Client: The target is a bacterial DUF3143 domain-containing protein: MAALPPESTPLNQHSLPALEAWLQQLGAVRMDDTPCQWMLERSEWRALLLLEREDLKVIWHPGSLEAMVQCSLPYGLSRADVEAAIQAGP

The starting antibody Fv, numbered sequentially along each chain, is: VH: QVQLQQSGPRLVRPSQTLSLTCAISGDSVSNSFSGWNWIRQSPSRGLEWLGYTFYLSKWHNDYAVSVKSRITVNPDTSRNQFTLQLNSVTPEDTALYYCARSSIILAFSYWGQGTLVTVSS VL: QSALTQPASVSGSPGQSITISCTGTSSNIGGNDFVSWYQQHPDKAPKVLLYYVNNRASGVSSRFSGSKSGNTASLTISGLQAEDQADYHCSSITSNNQWVFGGGTKLTVL

Modelled complex:
């Protein structure tokens, strides 16, 4: 696997293959029947990651009975900032 | 591809327990990205979500308020299926019952074939 | 009674556009974007058309589109065709994880 751009690089300066490689390294899995949609599992939450035209939308699903939280992360943000936002959870 | 196959009786007497089974192929009942739902449909009430089970570090359930006191949805990992038990049925529980798979997109993308259950003496 | 309100029926002629509304409250439609739409032909299980307001499910024609404003979601079918004659259901989820459906709309293609 080719090295990704430095983590300080804005997402809009990543090729689509680089974004996909980064999501795979993060542990996300692409949904088979809905392209450009990725799922990420952690011990206390699941997240849907949507690669939209101008932003990465994150939708966190906590365990049972908790409200879902969502945010839109513009591709102008650095990969490091986006990754920290995803990993922080809801 | 995911397929859901339902089984169970079509006639149940009032006060008895309605039991239905949904067998899964193409996915695992313990897949943490999937939820396993029961939904029923009647002319008077339309589509009505009843409840689901899913696995995330442990098994979770949530049930519709209207049936919460009478319903259980159980996974069976050894047979890769899940079941509905609805206790103390009345004729108002007569409906077409569907099992359905949801995902974290919170939509029901795969449905079983449906089982028309009549509750009468 | 349904938690979400849909018109009982809508009709249109081939080639026209029609819109089906789905009205809820701030605790469901107005509180999140988890709105989905299902098409149901007679004697068939529902089939998902749209999710997350306006994302089309795999294999669904671009003639189907969705939108949401406030507490009301809308399904629009453009270029109406005979095979679009079916029942249409909207769905949402509440903040306490209760899925709710609209009462359904019968679409007649004239």
């Amino acid at each position: 696997m080719a090295a990704l751009p430095p983590e300080s690089t804005p997402l809009n300066q990543h090729s689509l293959p680089a974004l996909e490689a980064w999501l795979q390294q993060l542990g996300a899995v692409r949904m088979d029947d809905t392209p450009c949609q990725w799922m990420l599992e952690r011990s206390e939450w699941r997240a849907l990651l949507l690669l939209e035209r101008e932003d990465l939308k994150v939708i966190w699903h906590p365990g049972s009975l908790e409200a879902m939280v969502q945010c839109s992360l513009p591709y102008g943000l650095s990969r490091a900032d986006v990754e920290a936002a995803i990993q922080a959870g809801p | 591809q995911v397929q859901l196959q339902q089984s169970g009786p079509r006639l149940v007497r009032p006060s008895q327990t309605l039991s239905l089974t949904c067998a899964i192929s193409g996915d695992s009942v313990s897949n943490s990205f999937s939820g396993w739902n029961w939904i029923r449909q009647s002319p008077s009430r339309g589509l009505e979500w009843l409840g689901y089970t899913f696995y995330l570090s442990k098994w979770h359930n949530d049930y519709a308020v209207s049936v919460k006191s009478r319903i259980t949805v159980n996974p069976d990992t050894s047979r890769n299926q899940f079941t509905l038990q609805l206790n103390s049925v009345t004729p108002e529980d007569t409906a077409l019952y569907y099992c359905a798979r949801s995902s974290i997109i919170l939509a029901f993308s795969y449905w079983g074939q449906g089982t028309l259950v009549t509750v009468s003496s | 009674q349904s938690a979400l309100t849909q018109p009982a029926s809508v009709s249109g002629s081939p080639g026209q556009s029609i819109t089906i509304s789905c009205t809820g409250t701030s605790s469901n439609i107005g509180g999140n974007d988890f709105v989905s739409w299902y098409q149901q032909h007679p004697d068939k299980a529902p089939k998902v058309l749209l999710y997350y307001v306006n994302n089309r499910a795999s294999g669904v024609s671009s003639r189907f589109s969705g939108s949401k404003s406030g507490n009301t979601a809308s399904l629009t079918i453009s270029g109406l065709q005979a095979e679009d004659q079916a029942d249409y259901h909207c769905s949402s989820i509440t903040s306490n994880n209760q899925w709710v459906f609209g009462g359904g709309t019968k679409l007649t293609v004239l």

Consultant: Every structure and effect on binding discussed here comes from computation, not from an experiment.

Client: The first candidate is VL N97->W in CDR-L3, where the asparagine rests against target L65. If it were built, would it beat the starting design at binding?

Consultant: Probably not; they'd be even, so the start remains the incumbent. The tryptophan lies against target H61 and M68 and hydrogen-bonds to the E66 backbone. However, VH I104, VH L106 and VL F34 give up interactions with target H61, which may cancel the gain.

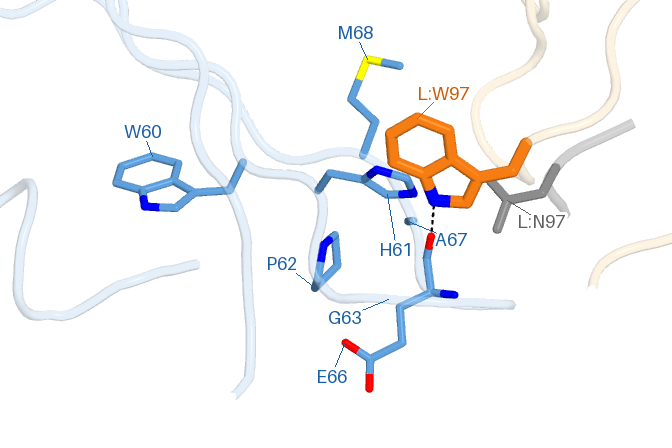
VL N97->W near target H61, E66 and M68, with the old side chain gray, the new one orange and target residues blue. These views use one predicted model apiece and draw its polar contacts as dashes; only those that persist from model to model count as bonds in the text.

Client: VH I104 in CDR-H3 touches target M39, R46, L48 and H61, and its backbone hydrogen-bonds to H61. In the model, does I104->Y tighten or loosen the complex?

Consultant: Neither; the modelled complex is about as tight. Tyrosine keeps those neighbours and hydrogen-bonds to the target backbone at R46, I59 and H61. But VH I105 trades target M31 and L48 for L65 and M68, so the loop seems to accommodate the ring without a net benefit.

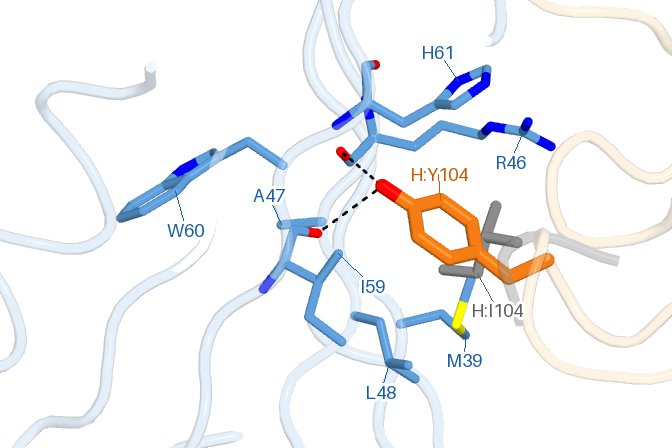
VH I104->Y among target M39, R46, L48, I59 and H61.

Client: VH S34 in CDR-H1 has no steady contact with the target. Is predicted binding lost with S34->Y?

Consultant: No, it's preserved in the prediction. The tyrosine reaches target M31, while VH I105 loses its hold on that methionine. This and the other shifts nearby look like an even exchange.

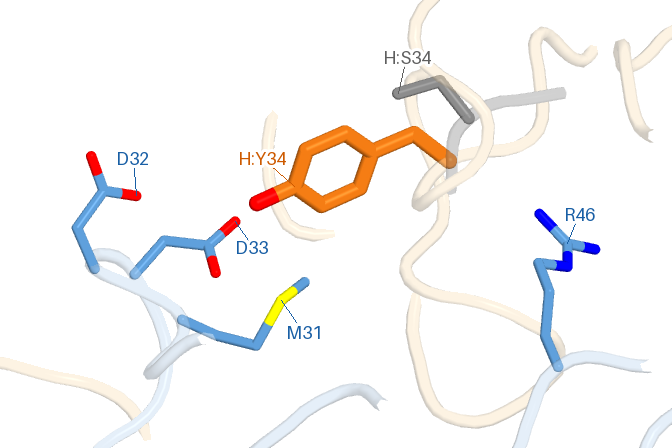
VH S34->Y with target M31, D32, D33 and R46.

Client: VH Y110 in CDR-H3 also lacks a steady partner. Would you class the expected binding with Y110->R as increased, decreased or unchanged?

Consultant: Unchanged, in the model. Arginine makes no lasting contact either, so its positive charge apparently has little to act on.

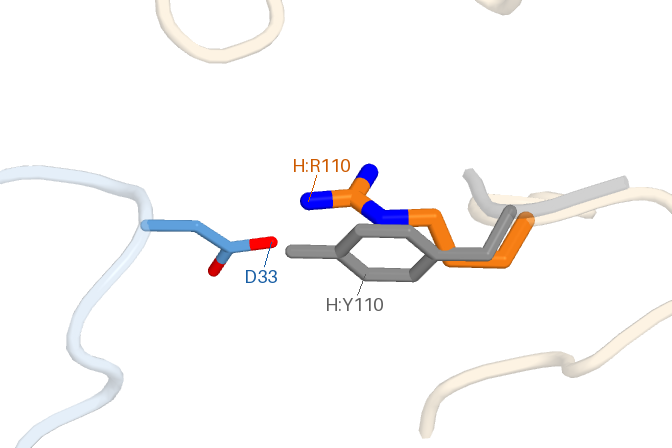
VH Y110->R with target D33.

Client: VH S32 in CDR-H1 hydrogen-bonds to target E41 and, through its backbone, to target R46. If the S32->G candidate were made, would it lose grip?

Consultant: Yes, its grip is predicted to loosen. The model settles on no reliable arrangement of this complex, so there are no new contacts to describe. Glycine lacks the hydroxyl and makes a loop more flexible, and either could contribute.

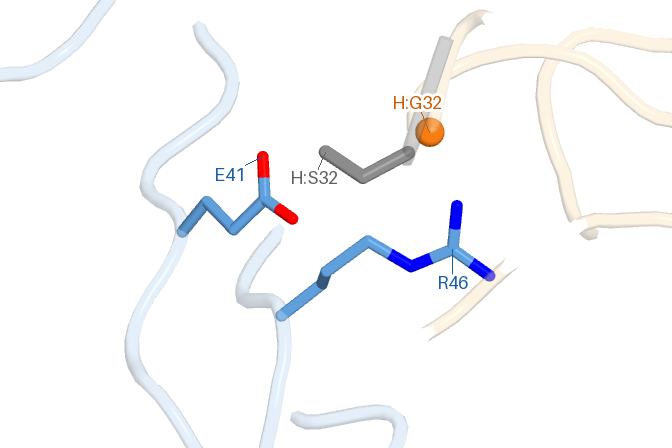
VH S32->G with target E41 and R46.

Client: VL Y51, a framework residue, leans on target Q37 and hydrogen-bonds to it. What's Y51->I likely to do to binding?

Consultant: Likely nothing. Isoleucine loses target Q37 and only grazes T34. Other contacts rearrange, including a new salt bridge from VH R101 to target D32, and these may make up the difference.

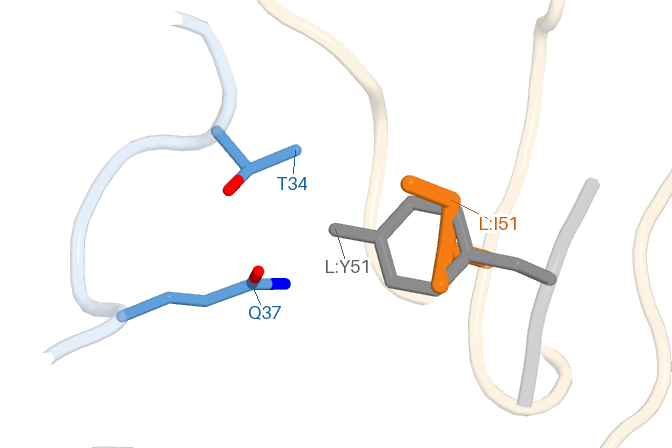
VL Y51->I with target T34 and Q37.

Client: VH F54 in CDR-H2 sits against target R46 and G63. Assuming F54->Y were built, would it bind better than the incumbent?

Consultant: Probably not; they're predicted to be level. The binder shifts its position, and the tyrosine only brushes target R46. VH S57 loses its bond to the target S43 backbone while VH R101 pairs with target D32, so losses and gains plausibly balance.

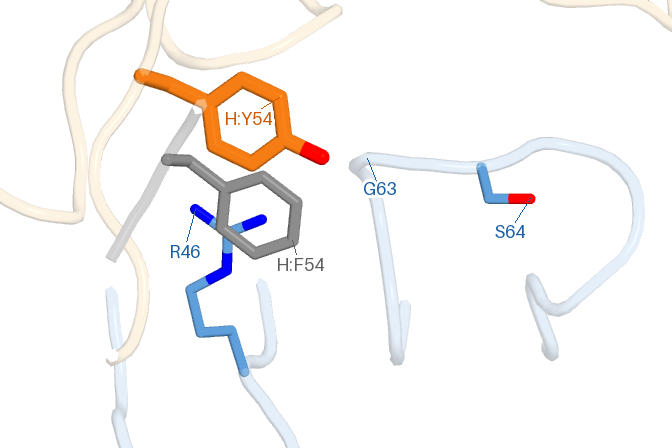
VH F54->Y with target R46, G63 and S64.

Client: VL N55 in CDR-L2 just skims target Q37. Does N55->Q tighten or loosen the computed complex?

Consultant: Neither; it is essentially unchanged, and the start is still the incumbent. Glutamine also makes only glancing contact with target Q37, suggesting that a slightly longer amide offers nothing new.

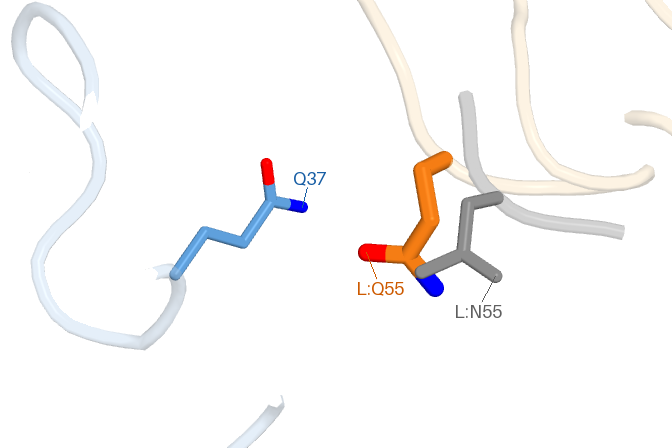
VL N55->Q beside target Q37.

Client: VH G35 in CDR-H1 makes no consistent contact with the target. Does the model lose binding with G35->D?

Consultant: No, predicted binding is gained by a large margin, and this candidate becomes the incumbent. The aspartate forms a salt bridge with target R46, already flanked by VH F54, L56 and I104. Charge pairing tends to be stronger in such nonpolar surroundings, which may explain why it outweighs some lost contacts with target H61.

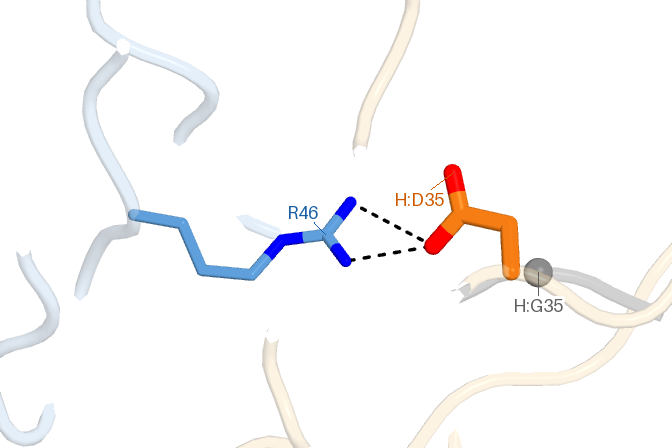
VH G35->D beside target R46.

Client: With VH D35 carried forward, VH I104 touches target M39, R46 and L48. Is computed binding increased, decreased or unchanged by I104->P?

Consultant: Decreased, in the prediction. Proline keeps target M39 and R46 but no longer reaches L48. Its short ring probably fills the space less well, and it may also constrain the CDR-H3 backbone.

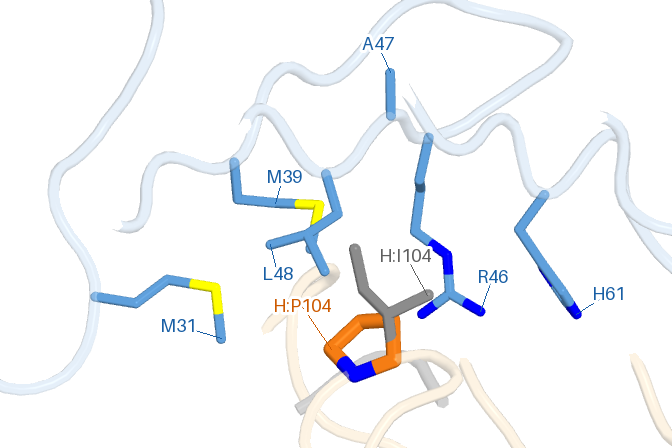
VH I104->P among target M39, R46, L48 and H61.

Client: VH S34 now lightly brushes target R46. Would a candidate with S34->D lose its grip?

Consultant: No, its expected grip stays the same. This aspartate also only brushes target R46 and forms no salt bridge. Being near the arginine is apparently not enough; a carboxylate has to be placed to pair with it.

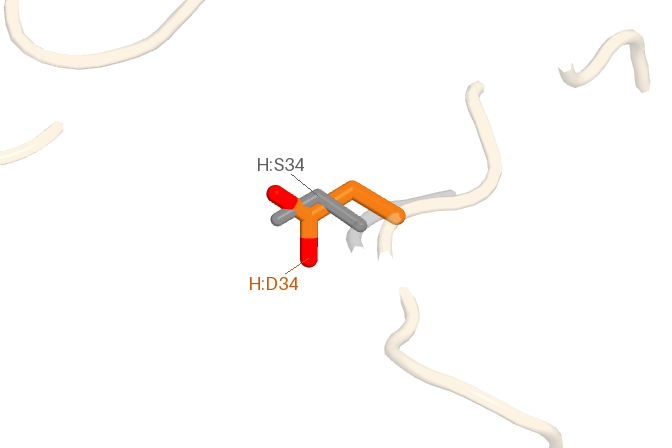
VH S34->D, with no target residue close enough to be drawn.

Client: VH S32 still hydrogen-bonds to target E41 and R46. What's S32->L likely to do to binding?

Consultant: Likely diminish it. Leucine keeps the backbone bond to target R46, but puts a nonpolar side chain against E41 in place of a hydrogen bond. Since glycine also falls short, the serine hydroxyl is probably what matters.

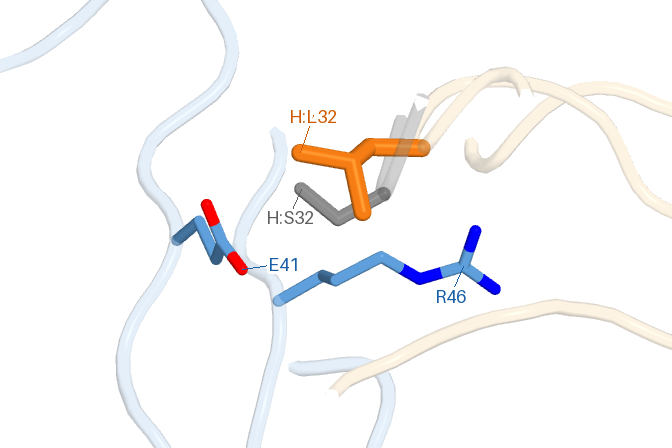
VH S32->L with target E41 and R46.

Client: VH F33 in CDR-H1 lies across target V29, M39, L40 and E41. If F33->Y were built, would it outdo the incumbent at binding?

Consultant: Probably not; it's predicted to fall short. The ring keeps target M39 and picks up M31, but leaves V29, L40 and E41. The added hydroxyl seems to fit poorly on this largely nonpolar patch, displacing the ring.

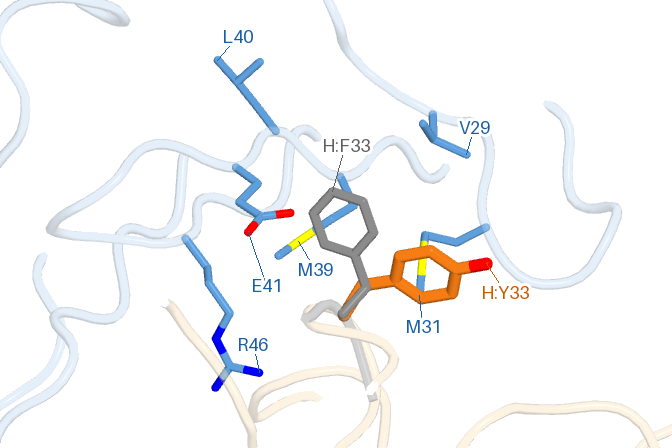
VH F33->Y among target V29, M31, M39, L40 and E41.

Client: VL N55 still makes only faint contact with target Q37. In the model, does N55->Y tighten or loosen the complex?

Consultant: It tightens the modelled complex, so VL Y55 joins VH D35 in the incumbent. Tyrosine rests on target Q37 and hydrogen-bonds to E52, while VL Y51 gains contact with target M31. The long, rigid ring probably supplies surface and reach that neither asparagine nor glutamine offers.

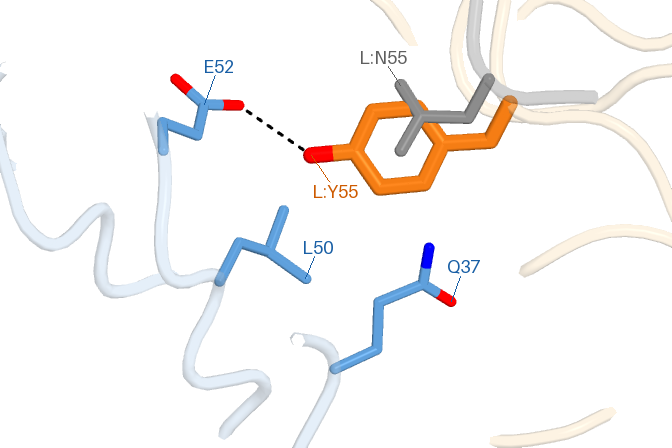
VL N55->Y with target Q37, L50 and E52.

Client: VH L56 in CDR-H2 nestles against target E44, W45 and R46. Is predicted binding lost with L56->E?

Consultant: Yes, it declines sharply in the model. The leucine's packing disappears, and the glutamate sits close to target E41. Repulsion between like charges, on top of the lost nonpolar contact, is the likely cause.

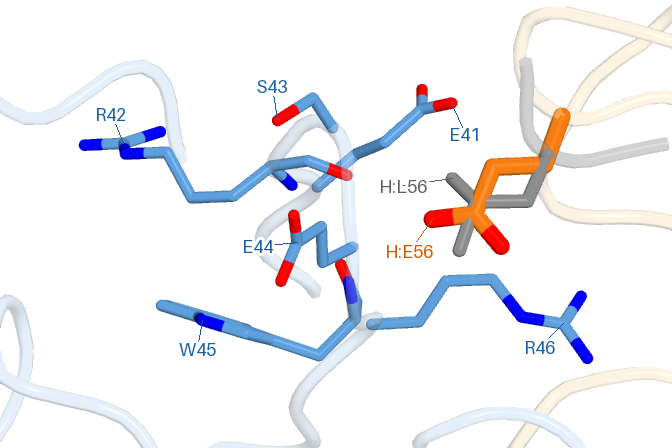
VH L56->E with target E41, E44, W45 and R46.

Client: VH N61 in CDR-H2 grazes target S64. Would you class the modelled binding with N61->D as increased, decreased or unchanged?

Consultant: Unchanged, as computed. The aspartate has no steady target partner, and losing so marginal a contact presumably costs little.

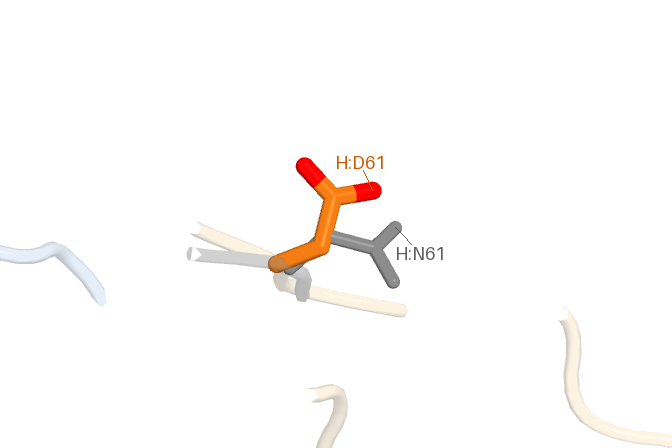
VH N61->D, with no target residue near enough to show.

Client: VH I104 still rests on target M39, R46 and L48. If I104->D were made, would it lose grip?

Consultant: Yes, its grip is expected to loosen. Aspartate keeps target M39 and forms a salt bridge with R46, but loses L48, as proline does. VH L106 and VL Y51 also let go of target M31. With VH D35 already serving the arginine, another acid probably cannot repay the lost packing.

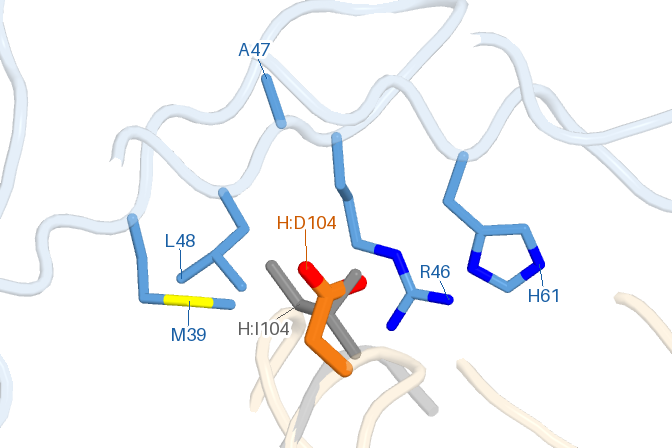
VH I104->D among target M39, R46, L48 and H61.

Client: VL Y51 now touches target M31 as well as leaning on and hydrogen-bonding to Q37. What's Y51->L likely to do to binding?

Consultant: Likely diminish it. Leucine holds no steady contact with the target. Isoleucine is tolerated here in the starting design, but there the tyrosine has no M31 contact to lose, and new contacts appear elsewhere. The difference may therefore reflect the surrounding design more than the choice between these similar side chains.

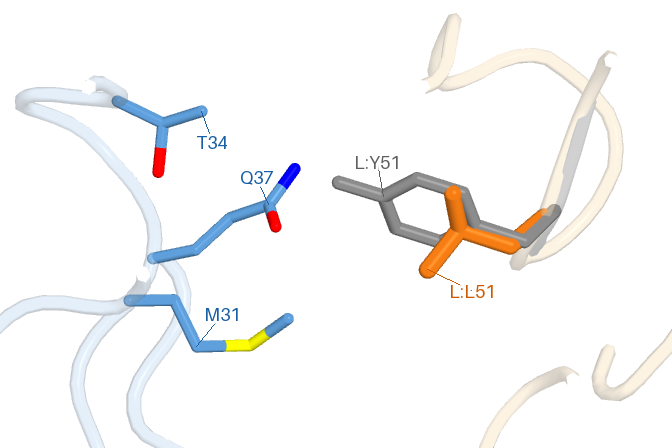
VL Y51->L with target M31, T34 and Q37.

Client: Which candidate ranks highest overall?

Consultant: The one carrying the mutations VH G35->D and VL N55->Y. Its predicted binding is far better than the start's, although confidence in the modelled interface is only moderate. Its sequence is: VH: QVQLQQSGPRLVRPSQTLSLTCAISGDSVSNSFSDWNWIRQSPSRGLEWLGYTFYLSKWHNDYAVSVKSRITVNPDTSRNQFTLQLNSVTPEDTALYYCARSSIILAFSYWGQGTLVTVSS VL: QSALTQPASVSGSPGQSITISCTGTSSNIGGNDFVSWYQQHPDKAPKVLLYYVNYRASGVSSRFSGSKSGNTASLTISGLQAEDQADYHCSSITSNNQWVFGGGTKLTVL

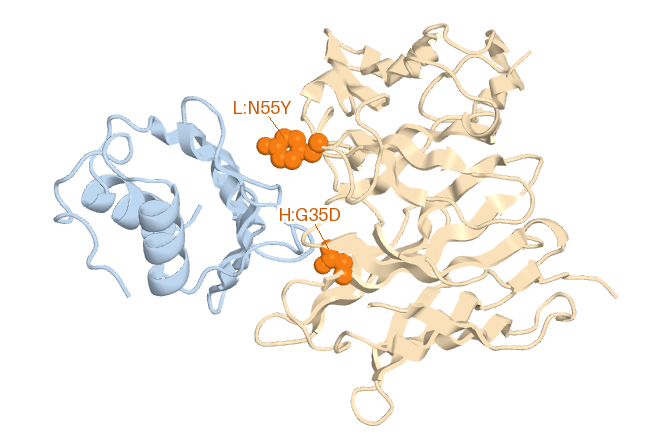
The whole final complex, with the target pale blue, the binder pale orange, and the side chains from VH G35->D and VL N55->Y as orange spheres.

Client: What does this target want from a binder?

Consultant: The predictions favor an interface built around target R46, with aspartate at VH 35 pairing with its charge and VH F54, L56 and I104 packed around it. They favor serine at VH 32 for its hydrogen bond to target E41, and phenylalanine at VH 33 across target V29, M39 and L40. VH 104 appears to need enough bulk to reach target L48, as isoleucine and tyrosine do.

On VL, they favor tyrosines at 51 and 55, which together cover target Q37, touch M31 and hydrogen-bond to E52. VL F34 and Y52 and VH I105 and L106 add modelled nonpolar contacts, though no candidate tests them directly.

The predictions argue against an acid at VH 56 beside target E41, glycine or leucine at VH 32, tyrosine at VH 33, proline or aspartate at VH 104, and leucine at VL 51. Added charge with no steady partner, as at VH 34, 61 and 110, brings no predicted benefit. Charge is favored where it meets an opposite charge without giving up a side chain that already packs well.